# A nanobody interface on carbonic anhydrase

The nanobody covered a surface of carbonic anhydrase where helices, strands and their connecting loops met, presenting charged side chains, exposed backbone and a few hydrophobic groups. All structures and binding effects were computed, not measured, and may be mistaken.

Target sequence: MAEGKFATSVTCMDGRIQLPLAKWIKENYSVDYVDAITEPGVDKKVADNSDLESIKTKVGISINAHKSELIVVSGHYDCAGNPVSDEEHKSQIKKGVEVISSWNTGAKVIGVWVDDTWNVNVL

Starting nanobody sequence: EVQLVESGGGLVQAGGSLRLSCAASGFVSDLLATDWYRQAPGKQRVVVASIFKQGKPAYSNSVKGRFTISRDNAKNTVYLQMNSLKPEDTAVYYCAATKDWAARLQVRYWGQGTQVTVSS

This is the structural model for those sequences.
Amino acid sequence: MAEGKFATSVTCMDGRIQLPLAKWIKENYSVDYVDAITEPGVDKKVADNSDLESIKTKVGISINAHKSELIVVSGHYDCAGNPVSDEEHKSQIKKGVEVISSWNTGAKVIGVWVDDTWNVNVL
Amino acid sequence: EVQLVESGGGLVQAGGSLRLSCAASGFVSDLLATDWYRQAPGKQRVVVASIFKQGKPAYSNSVKGRFTISRDNAKNTVYLQMNSLKPEDTAVYYCAATKDWAARLQVRYWGQGTQVTVSS
């Protein structure tokens, strides 16, 4: 029984944000499942636009096999893999949206910030 | 440039219905999604419904089952049919479109908003 709508999440591996972020995506976009593609400090990695082949491949699977039409790029408060200010994180998330948008996936790309109370804020 | 004009707002009693329209003009090719947002007094603007390029609808839990988003490609217009309205639905409703430009730059465009007031 293959039913369900998917979204794609490009997110830090930090366990504290996994449930809040997935719940937010499901509640706001009525998807059944969220494909989680993780890297420590992923907002910096995508903003730097280097060494992204593994992430790009996994995004491609989410888009092509699961028919996702939404990609959510995130960074979060107190990120060990990217220990910069909140404002630097938000700038990197916005740049990451530009980088991922350039991949010609056909999916809408949004950036979100997960704050110090684990609330999701759209940038 | 994309321009969006919302219409169809107004005053309605609880339990009633309204249909909002969002007419898009300008460079309307390659729209990846059109969304309806709402902003209640003193609250942040939140997404309530989306329709993606391939026609797939999405809804927030607060409106699922009561609101229906649809698109008429011939008129470049997206509609929000709002049924079983509650006072909690009172807000300014904004249409937003996400456009994918030739350089693969996604830009979001906003309408000016239309007021929906649901009286008890």

Residues are numbered sequentially along each chain, without an antibody numbering scheme. Each design added one mutation to the parent sequence, meaning the best design up to that point.

## The surface around target K108 and Y29

R108E reversed the charge of a CDR3 arginine that lay close to the similarly charged target K108. The variant's predicted grip on the target was far looser than before, and no reliable bound arrangement emerged. Simple charge pairing suggested the opposite, so this contact did not explain the loss.

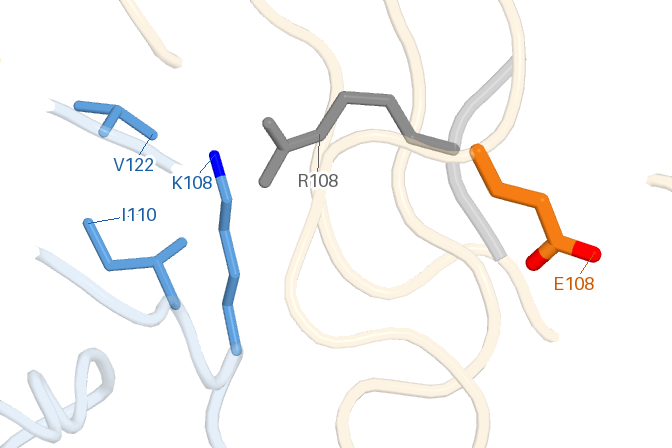
R108E overlaid on the parent pose near target K108, I110 and V122, with the old side chain gray, the new one orange and target residues blue. Throughout, dashed lines are the polar contacts of just the one model drawn; the text counts only contacts that most of the models share.

F52W enlarged a CDR2 ring that rested against target E69, L70 and K108. The computed effect on binding, judged against the parent sequence, was a large reduction. The nanobody's placement became uncertain, perhaps because the indole was too bulky for this space.

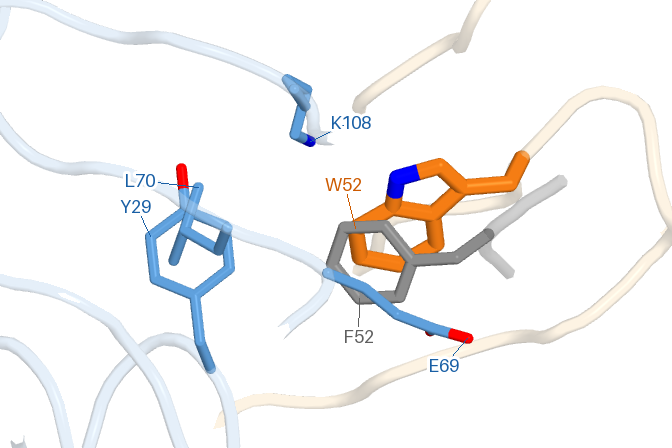
F52W beside target Y29, E69, L70 and K108.

D35N neutralised the CDR1 aspartate that formed a salt bridge with target K108. Checked in silico, it looked like a severe downgrade, with no dependable model of the complex. Since asparagine is nearly the same size, the missing charge was the likely cause.

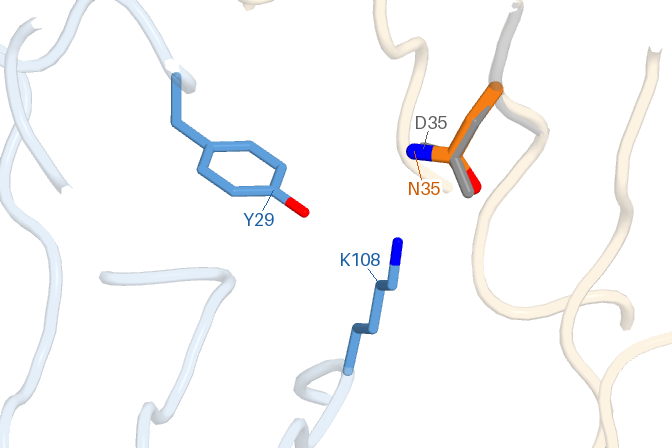
D35N overlaid on the parent pose near target Y29 and K108.

A58F replaced a CDR2 alanine that sat against target Y29. Next to the parent sequence, this variant was predicted to bind far worse. It could not be positioned convincingly, suggesting that a phenyl ring did not fit where a methyl group had.

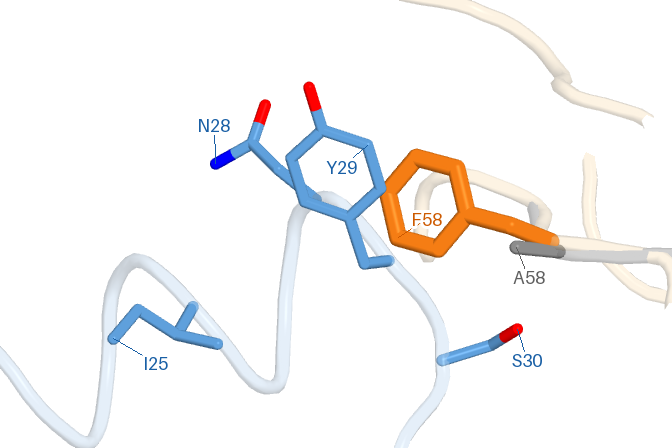
A58F overlaid on the parent pose near target I25, N28, Y29 and S30.

## CDR3 along the helix and strand

R104G removed a CDR3 side chain that lay against target S102 and N104 and hydrogen-bonded to the latter. Predicted affinity stayed about the same, and the starting sequence remained the parent. Glycine only grazed target S101, S102 and N104, so the arginine's contacts apparently brought little net benefit.

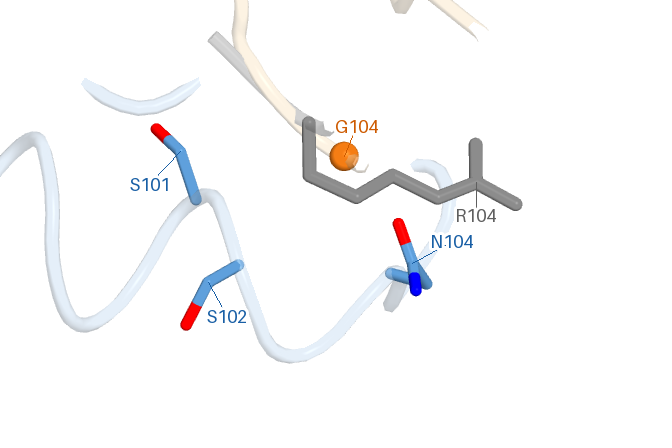
R104G beside target S101, S102 and N104.

L105G removed the neighbouring leucine, which had only brushed target E98. Against the parent sequence, modelled binding was stronger, and the mutation was carried forward. Glycine's marginal contact with target S101 did not explain the gain, although its flexibility may have let the loop settle more easily.

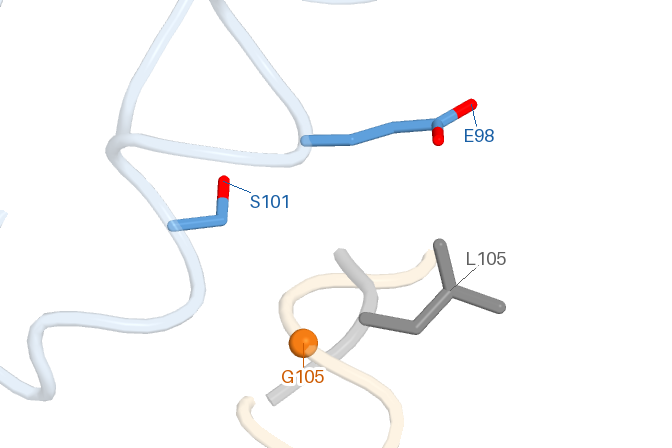
L105G beside target E98 and S101.

Q106L replaced a CDR3 glutamine that fitted against target S101, K108 and V109 and hydrogen-bonded to the backbone of A107 and V109. The variant's expected grip was much looser than before, and its bound position was unresolved. Leucine's side chain cannot form hydrogen bonds, so the loop probably lost an anchor.

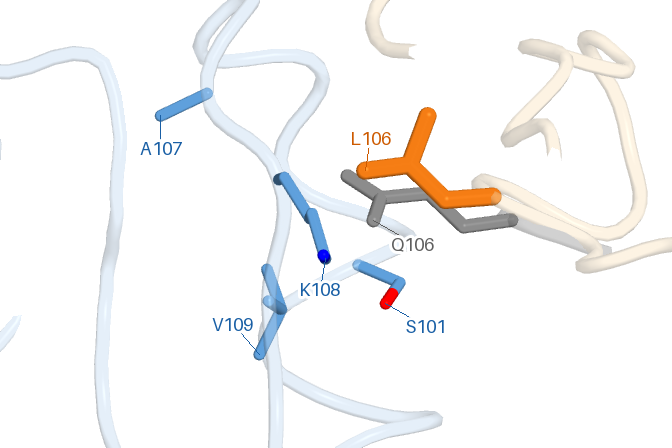
Q106L overlaid on the parent pose near target S101, A107, K108 and V109.

## The CDR2 and CDR1 contacts

K56R exchanged a CDR2 lysine that, in the current parent, made only glancing contact with target E69. The predicted effect on binding was a large improvement, and this design became the parent. Arginine formed a salt bridge with target E69, lay against K5 and hydrogen-bonded to the backbone of Y29 and S30. Its broad guanidinium group can engage several partners at once, which probably outweighed the loss of binder Q54's contact with target E69 and binder P57's backbone hydrogen bond to target K5.

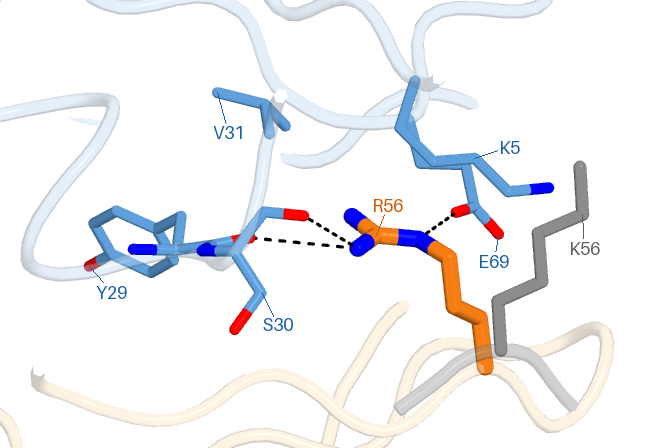
K56R beside target K5, Y29, S30, V31 and E69.

F52Y added a hydroxyl to the CDR2 ring, which now rested on target E69 and L70. Assessed computationally, it looked like a downgrade. Tyrosine kept the E69 contact but lost L70, and binder R56 came close to the like charge of target K5. Together with F52W, this suggested a site with little tolerance for a larger or more polar ring.

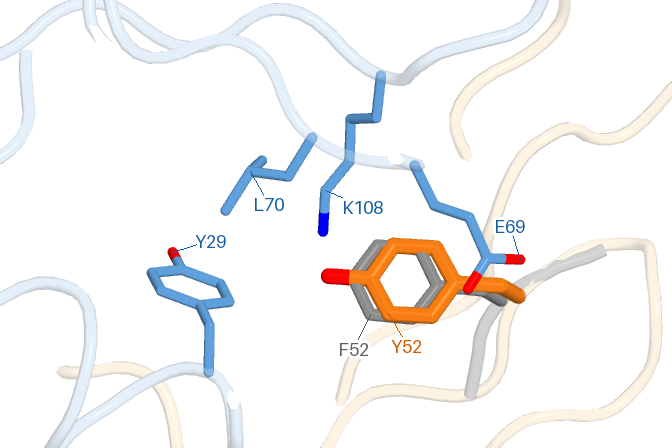
F52Y beside target Y29, E69, L70 and K108.

L32Q put a polar side chain in place of the CDR1 leucine covering target G106. Compared with the parent sequence, the variant was predicted to bind worse. Glutamine scarcely reached G106, whose exposed backbone probably fitted better against a branched, nonpolar group.

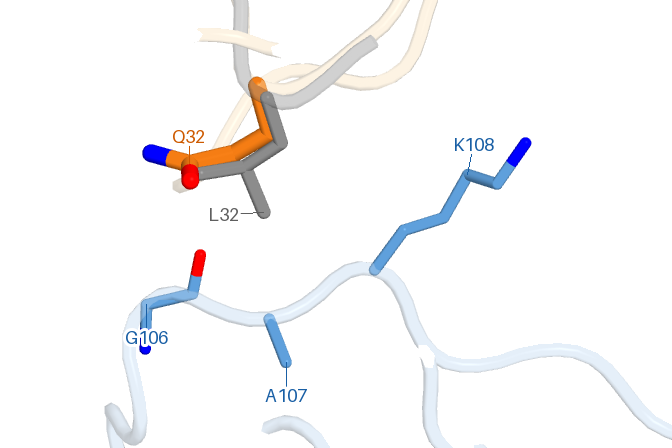
L32Q beside target G106, A107 and K108.

Y59R changed a CDR2 residue that hydrogen-bonded to target S30 through its own backbone. Computed affinity was essentially unchanged, and the mutation was not retained. Arginine preserved that bond and added a side-chain bond to S30, whose value may have been offset by competition with water.

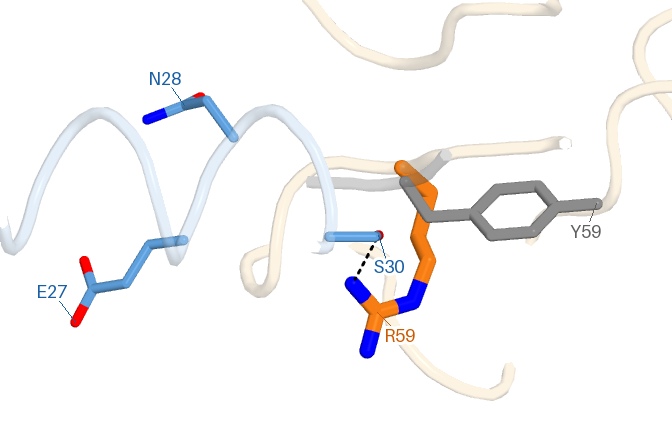
Y59R beside target E27, N28 and S30.

A58M introduced a long, flexible side chain where the CDR2 alanine met target Y29. Relative to the parent sequence, predicted binding was far weaker, and no trustworthy complex was obtained. As with phenylalanine, excess size was the likely problem, and flexibility did not appear to relieve it.

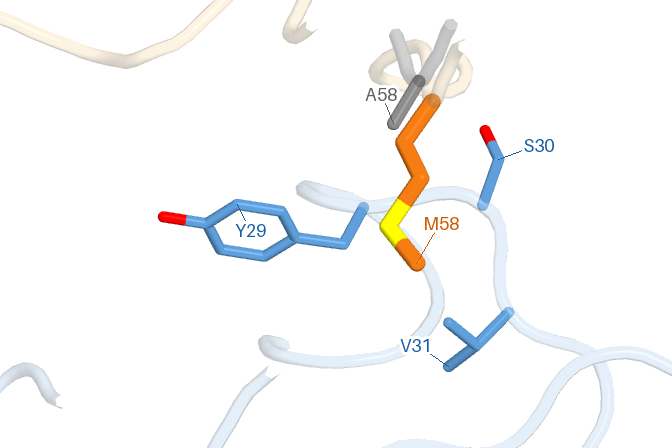
A58M beside target Y29, S30 and V31.

Y59S shortened the binder residue whose backbone bonded to target S30. The modelled grip was neither appreciably tighter nor looser, so tyrosine stayed. The backbone bond persisted, and binder S50 gained contact with target Y29. Both substitutions at this position suggested that its main chain mattered more than its side chain.

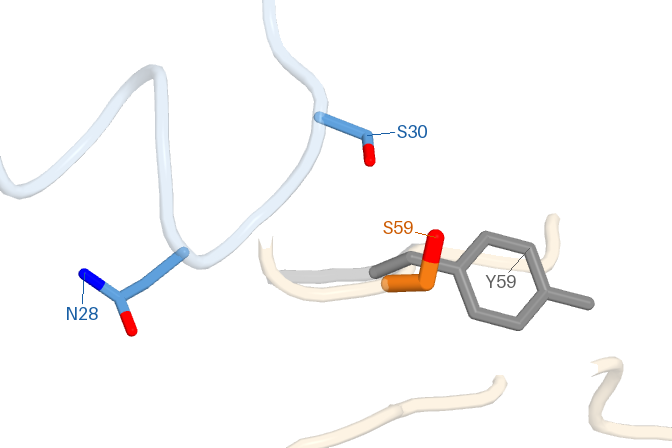
Y59S beside target N28 and S30.

## CDR3 beside target S101 and N104

D100Q lengthened and neutralised a CDR3 aspartate that only skimmed target N104. Judged against the parent sequence, the predicted effect was an improvement, and the mutation was kept. Glutamine settled against target N104 and hydrogen-bonded to the backbone of S101, probably because it combined greater reach with a hydrogen-bond donor.

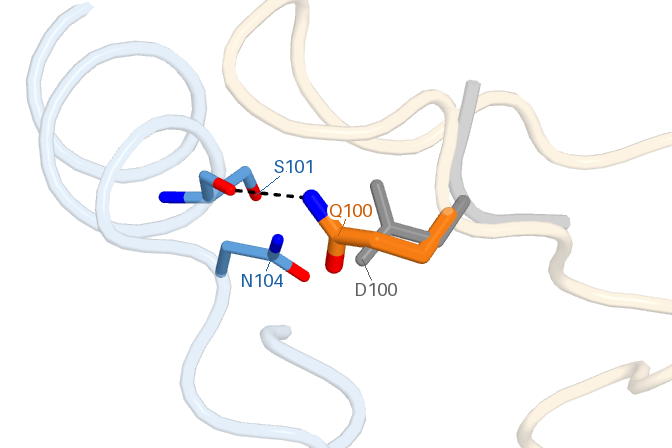
D100Q beside target S101 and N104.

Q100N shortened that glutamine, which contacted target S101 and N104, by one methylene group. In silico, this looked like a downgrade. Asparagine hydrogen-bonded to target N104 but lost the bond to the S101 backbone, implying that the amide also needed sufficient reach.

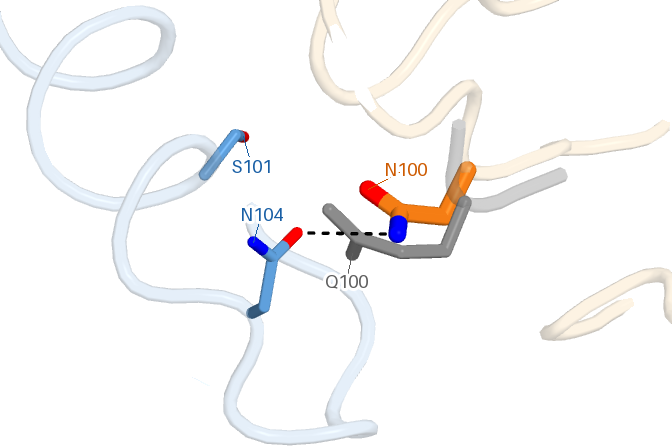
Q100N beside target S101 and N104.

## The interface as a whole

The best design combined K56R, D100Q and L105G. It was predicted to bind far better than the starting nanobody, and its interface was modelled with confidence.

Final sequence: EVQLVESGGGLVQAGGSLRLSCAASGFVSDLLATDWYRQAPGKQRVVVASIFKQGRPAYSNSVKGRFTISRDNAKNTVYLQMNSLKPEDTAVYYCAATKQWAARGQVRYWGQGTQVTVSS

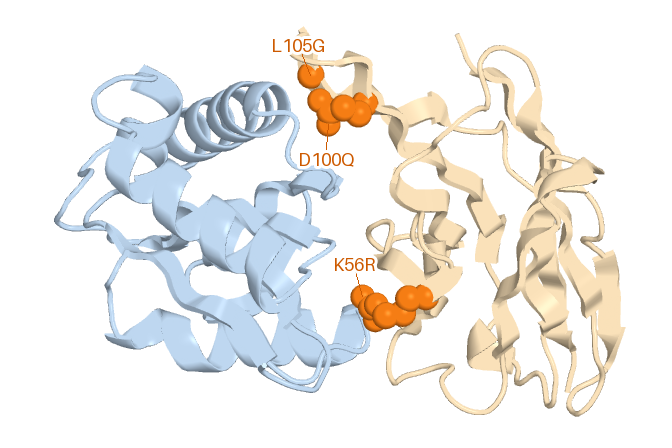
The final complex, with the target pale blue, the binder pale orange and the side chains that differ from the start as orange spheres.

The predictions favoured a binder anchored by aspartate at 35 against target K108, arginine at 56 between target E69 and nearby backbone, and glutamines at 100 and 106 reaching the target's main chain. For close packing, they preferred leucine at binder position 32, phenylalanine at 52 and a small alanine at 58. Glycine suited position 105, while 59 and 104 tolerated the substitutions tried. The changes to avoid, on the same predictions, were added bulk at 58, a larger or more polar ring at 52, glutamine at 32, loss of charge at 35, a shorter side chain at 100, leucine at 106 and charge reversal at binder position 108.